# Fitting a helical minibinder to a lysozyme inhibitor domain

An exposed β-sheet asks a binder to cover nonpolar side chains without stranding the charged groups beside them. The target here, a C-type lysozyme inhibitor domain-containing protein from Alphaproteobacteria, presented such a surface to a 74-residue, four-helix minibinder.

Target sequence: MTMSRTVCLMAAMSLYGTAALAEIDILSVSFDCENNTQVPISYFNAADGTGAAAMVLEDQLIAMKQVESGSGVRYESVGAAGTYTLRSKGWEATITHQADGSTAPERVLFKDCTSR

Starting binder: MSEIEKIAEEFMEALEEGGDEEALEEFEKLVKSGKIDPLMLAIILFAYKQALEGSKKLRESIREFIENLAKENA

This is the structural model for those sequences.
């Protein structure tokens, strides 16, 4: 264990970020989607009402931020190639992907997803 | 110590043990900047905890995500 570097970073986290981290509520659900596919999704909800979600697709982390939600709840990926979108209403969800710069329709990756 | 703080400690130790100094450096920059969205930091820590026991590919994906976040917040 490299004590000095780990200790310094933990001290910085305590000073700059750990109070905000401690206020994040994490909820993990498993969606049952078309073709007997299960998609585990974790939701992260901050005290100020902002939200994020994460899922793992083919060993790739897909992190998403909640965006404007005029109808239902919508999350869009950050840091990934193209844009993955999670749309959920009630107990149902759909996951799509659109390549960077594409004007083609979003490709539906997982559809008719429901949570229990 | 909160659950997220414990996960953060485990994450940093795993990066050091794995010799992934570039990812550790970028993560340190993100934390020290004070600019990172706490939700993104929580995602990194939580995903890595789940990857600790198995997937090298998932750990590489988390490292890439850290690097991309660092570019966006530079």
């Amino acid at each position: 264990m490299t004590m000095s570097r780990t200790v310094c970073l933990m001290a910085a986290m305590s000073l700059y970020g750990t109070a905000a981290l401690a206020e994040i509520d994490i909820l993990s659900v498993s969606f049952d989607c078309e073709n007997n596919t299960q998609v585990p999704i974790s939701y992260f909800n901050a005290a100020d009402g902002t939200g994020a979600a994460a899922m793992v697709l083919e060993d790739q982390l897909i992190a998403m931020k909640q965006v404007e939600s005029g109808s239902g709840v919508r999350y869009e990926s950050v840091g990934a190639a193209g844009t993955y979108t999670l749309r959920s209403k009630g107990w149902e969800a759909t996951i799509t992907h659109q390549a960077d710069g594409s004007t083609a329709p979003e490709r539906v990756l997982f559809k008719d997803c429901t949570s229990r | 110590m909160s659950e997220i703080e414990k996960i953060a400690e485990e994450f940093m130790e795993a990066l050091e043990e794995g010799g992934d100094e570039e990812a550790l450096e970028e993560f340190e920059k993100l934390v020290k900047s004070g600019k990172i969205d706490p939700l993104m930091l929580a995602i990194i820590l939580f995903a890595y905890k789940q990857a600790l026991e198995g997937s090298k590919k998932l750990r590489e994906s988390i490292r890439e995500f850290i690097e991309n976040l660092a570019k966006e917040n530079a």

All structures and outcomes below were computed, and none was confirmed by experiment. Each step was built on, and compared with, the best design so far. Residues belong to the binder unless marked as the target's.

## Helix 3 and the surrounding contacts

Step 1 combined E9Y, E16Q and L39Y. E9 had no steady partner, E16 hydrogen-bonded to target T6, and L39 nestled among target I24, F44, A46 and T50 to A52. The result was a predicted loss. The complex could not be modelled reliably; tyrosine may have been too large or polar for the leucine's niche.

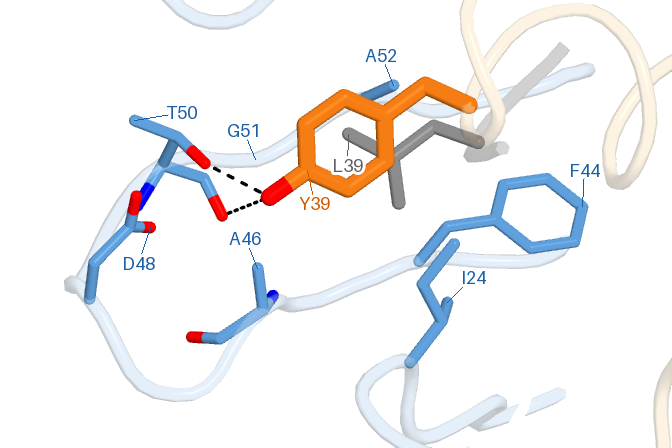
L39Y beside target I24, F44, A46 and A52, with the old side chain gray, the new one orange and target residues blue. Throughout, dashed lines are the polar contacts of just the one model drawn; the text goes by what most predictions agree on, which may be fewer bonds.

Step 2 revisited that niche with L39I, alongside K32Y and F46R. K32 had touched target A12, and F46 had covered target I26, S42 and F44. The variant scored below the starting design. Its placement was uncertain, but a branched isoleucine or a charge on the nonpolar sheet could each have fitted poorly.

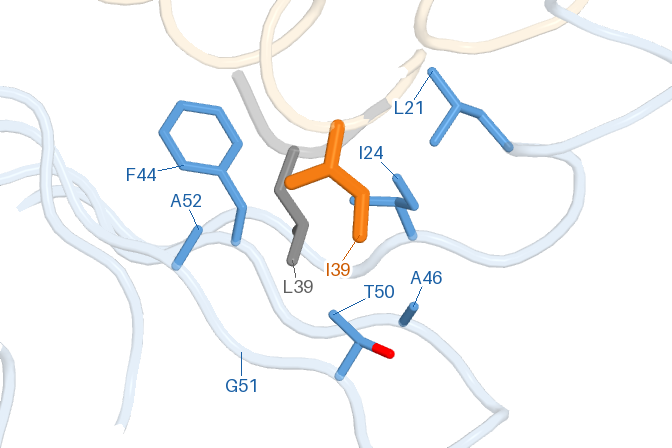
L39I among target L21, I24, F44 and A46.

Step 3 paired I4M, at a contact with target L21, and S55H, at a loop serine hydrogen-bonded to target D59. Predicted binding was essentially unchanged. M4 reached target I26 as well as L21, while H55 lost the hydrogen bond, so the effects may have cancelled.

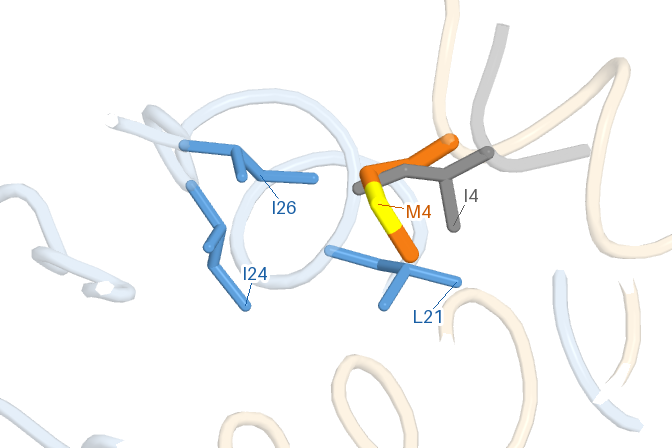
I4M near target L21, I24 and I26.

Step 4 introduced E28S, P38F and I43A. E28 had touched target L9, P38 target A20, and I43 target F44, A54, L61 and A63. By the model, this design was far less likely to bind. No dependable arrangement emerged. Alanine may have left a central cavity, or phenylalanine may have crowded the start of helix 3.

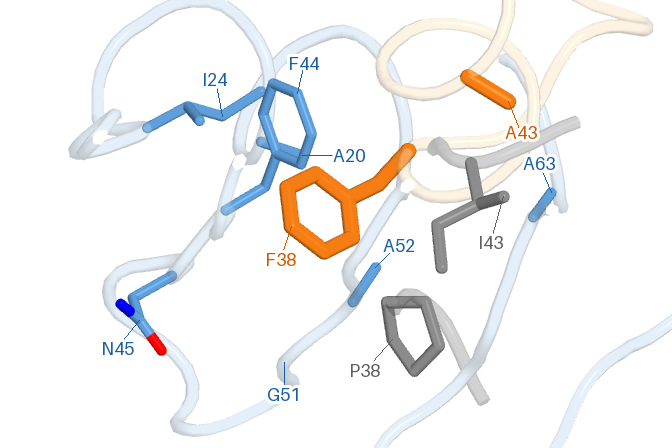
I43A and P38F with target A20, I24, F44 and A63.

Step 5 tried I43V on the same sheet patch, I4F beside target L21, and K57R beside target D59. It scored about level with the start. V43 retained only target F44 and L61, F4 added target I26, and R57 formed a salt bridge with target D59. These additions, with new contacts to target A12 and Y16, may have offset the smaller valine.

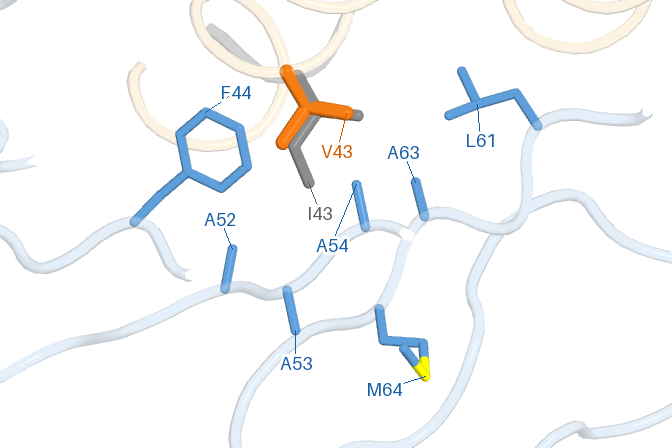
I43V facing target F44, A54, L61 and A63.

Step 6 made A42G and S61A. A42 had rested on target I24 and F44, while S61 in helix 4 touched target Q60 and hydrogen-bonded to the backbone of target L61. A large predicted loss followed, with no trustworthy structure. Glycine tends to destabilize helices and alanine lacks serine's hydroxyl, so either could have been responsible.

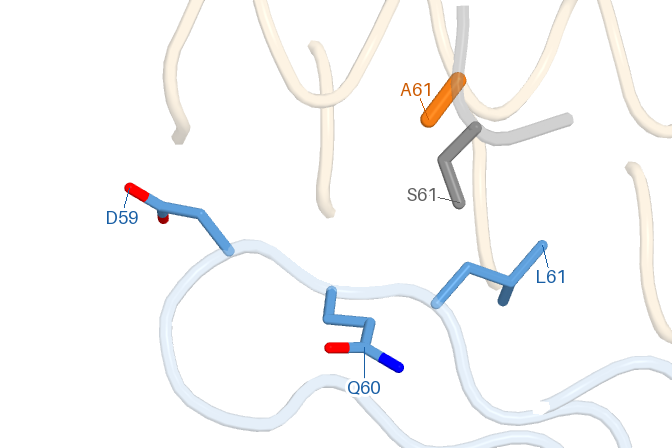
S61A next to target D59, Q60 and L61.

## The target's amino-terminal segment and sheet face

Step 7 installed lysines through M12K, E16K and L41K. M12 had lain against target L9, M10 and M13, E16 had bonded to target T6, and L41 had met target L21. The prediction hardly moved, and the starting design was retained. The binder shifted, K12 and K16 had no steady partners, and K41 only grazed target L21, suggesting that the original contacts contributed little.

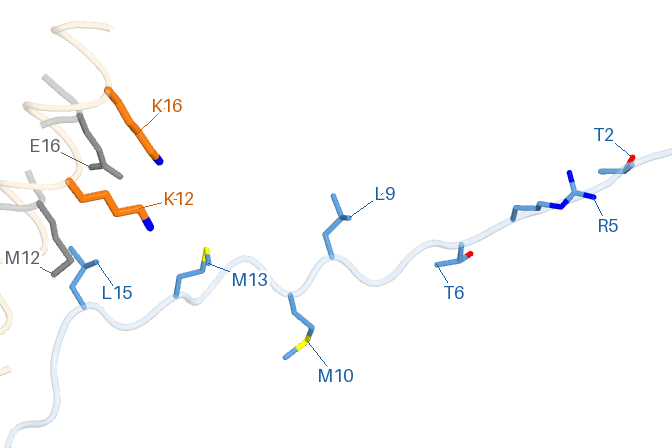
M12K and E16K with target T6, L9, M10 and M13.

Step 8 brought together E13K, I44F and F46H. Of the old residues, only F46 had steady contacts, with target I26, S42 and F44. The predicted gain was large, and all three changes were carried forward. H46 stayed on target I26 and F44, K13 touched target T6, and the binder's F44 made no lasting target contact. A smaller, more polar ring may suit this part of the sheet, although the contacts did not establish which change mattered.

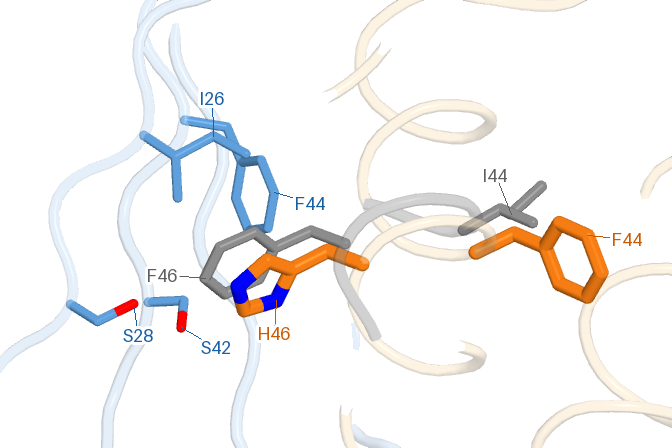
Binder changes F46H and I44F with target I26, S28, S42 and F44.

Step 9 applied E25W and H46Q to this new design, in which E25 brushed target R5 and H46 covered target I26 and F44. The variant was expected to be a much weaker binder. It could not be placed with confidence. Glutamine may have lacked a needed flat ring, though the tryptophan could also have interfered.

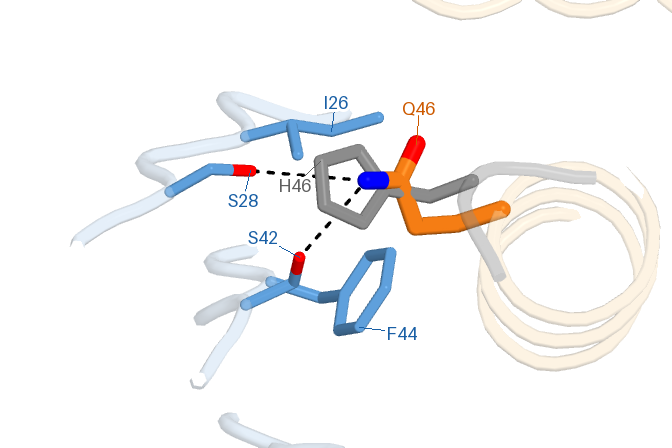
H46Q opposite target I26, S28, S42 and F44.

Step 10 combined E25N, near target R5, with A42L, against target I24 and F44. It scored far below the best design so far and yielded no reliable complex. Leucine plausibly needed more room than the close approach of helix and sheet allowed.

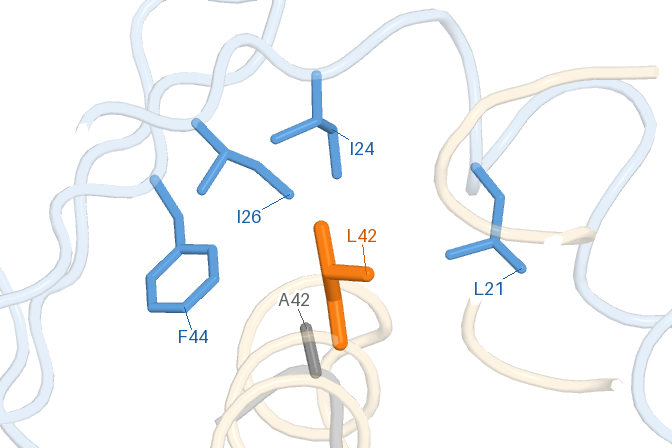
A42L beside target L21, I24, I26 and F44.

## Loops, flanking helices and the central patch

Step 11 comprised K13R, I36M and G54I. K13 had touched target T6, whereas loop residues I36 and G54 had no steady partners. Binding became far less likely by the model, and the geometry was unresolved. One possibility is that isoleucine strained a turn that depended on glycine's flexibility.

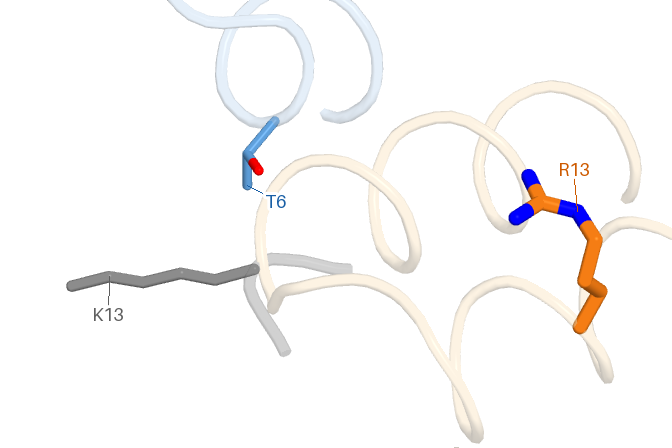
K13R near target T6, with the variant laid onto the earlier design's pose.

Step 12 made E5D, A42V and S61F. E5 had contacted target A22, A42 target I24 and F44, and S61 target Q60 and the L61 backbone. This produced a large predicted loss. With no dependable structure, crowding by valine and removal of the serine's hydrogen bond both remained plausible causes.

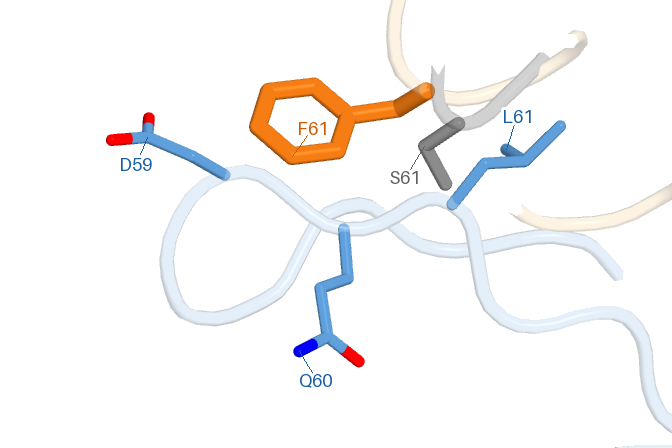
S61F alongside target D59, Q60 and L61.

Step 13 paired K13R, beside target T6, with L41F, beside target L21. The design scored far below its parent. F41 still met target L21, R13 only skimmed target T6, H46 gained a hydrogen bond to target S42, and E5 left target A22. These modest differences did not explain so large a drop.

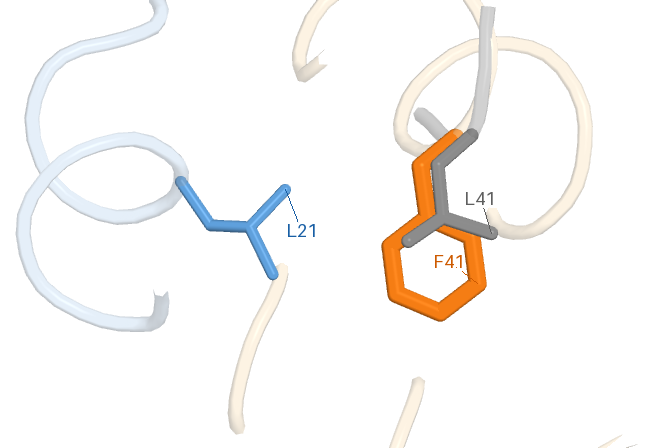
L41F next to target L21.

Step 14 introduced E28D and A42I. E28 had formed a salt bridge with target R5 and touched target L9, and A42 had faced target I24 and F44. Much weaker binding was predicted, without a credible complex. Every replacement of A42 had now accompanied a large loss, suggesting a space suited to a methyl group, though none was tested alone.

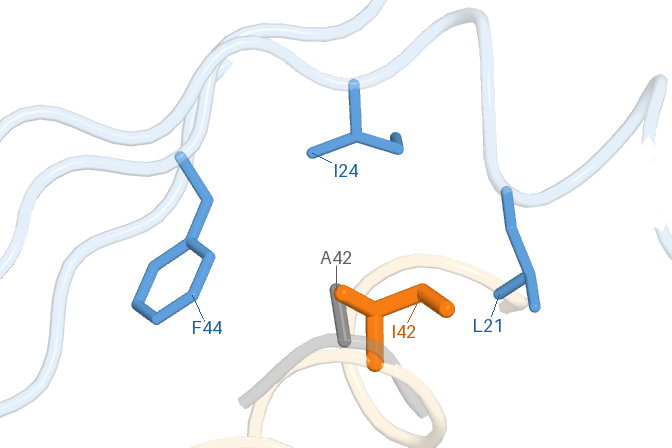
A42I against target L21, I24 and F44.

Step 15 combined K32L, L41W and I43F. K32 had touched target Y16, L41 target L21, and I43 target F44, A54, L61 and A63. The model rated the variant far less likely to bind. Its position was undetermined; the added aromatic bulk may have kept helix 3 from seating.

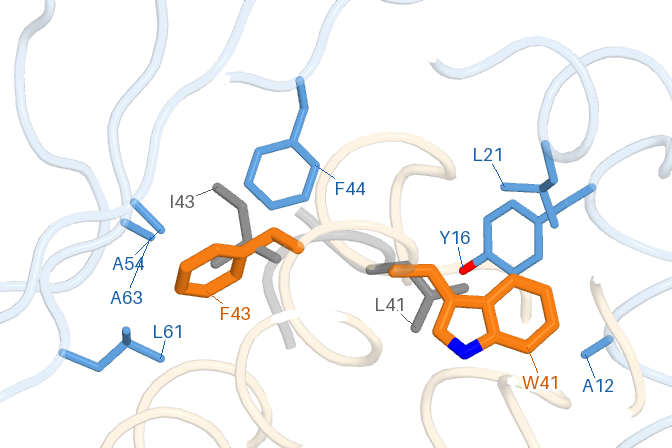
I43F and L41W with target L21, F44, A54, L61 and A63.

Step 16 made E16K and I66L. E16 had hydrogen-bonded to target T6, and I66 in helix 4 had no steady target contact. The design scored above the best design so far, and both changes were kept. Neither new residue engaged the target steadily, and M12 and L24 lost contacts with its amino-terminal segment. The contacts did not explain the gain, although leucine may have stabilized helix 4.

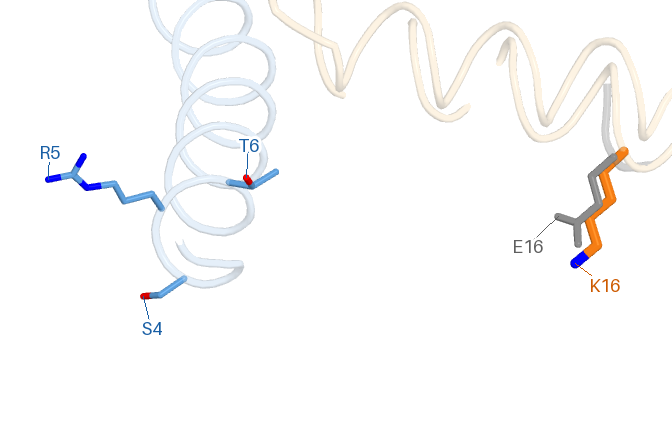
E16K near target S4, R5 and T6.

## The interface as a whole

The best design overall came from step 16. It carried E13K, E16K, I44F, F46H and I66L, had a confidently modelled interface, and scored far above the start.

Final binder: MSEIEKIAEEFMKALKEGGDEEALEEFEKLVKSGKIDPLMLAIFLHAYKQALEGSKKLRESIREFLENLAKENA

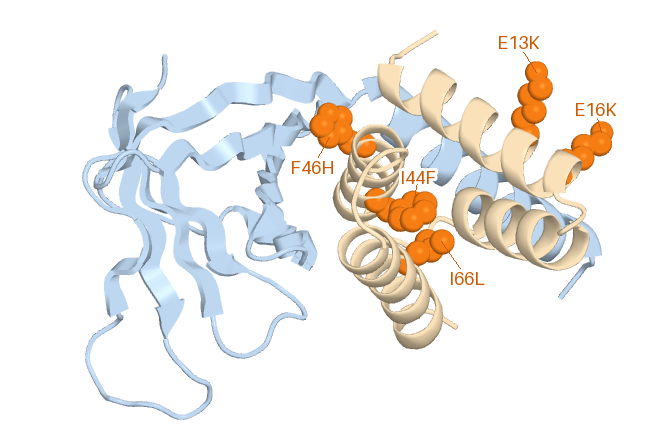
The final complex, with the target pale blue, the binder pale orange and side chains that differ from the start as orange spheres.

The predictions favor a closely fitted helix 3 across the sheet around target F44: leucine at 39, alanine at 42, a medium-sized aliphatic residue at 43 and a ring at 46, histidine in the best design. Beside it, the favored arrangement keeps S61 bonded to the target L61 backbone, F65 on target L61 and A63, and D37 paired with target K65. Contacts from positions 12 and 16 appear dispensable.

Because changes always came in groups, these preferences are inferences. They argue against extra bulk at 39, 42 or 43, against glycine at 42 or alanine at 43, against flexible polar chains at 46, and against removing the hydroxyl at 61.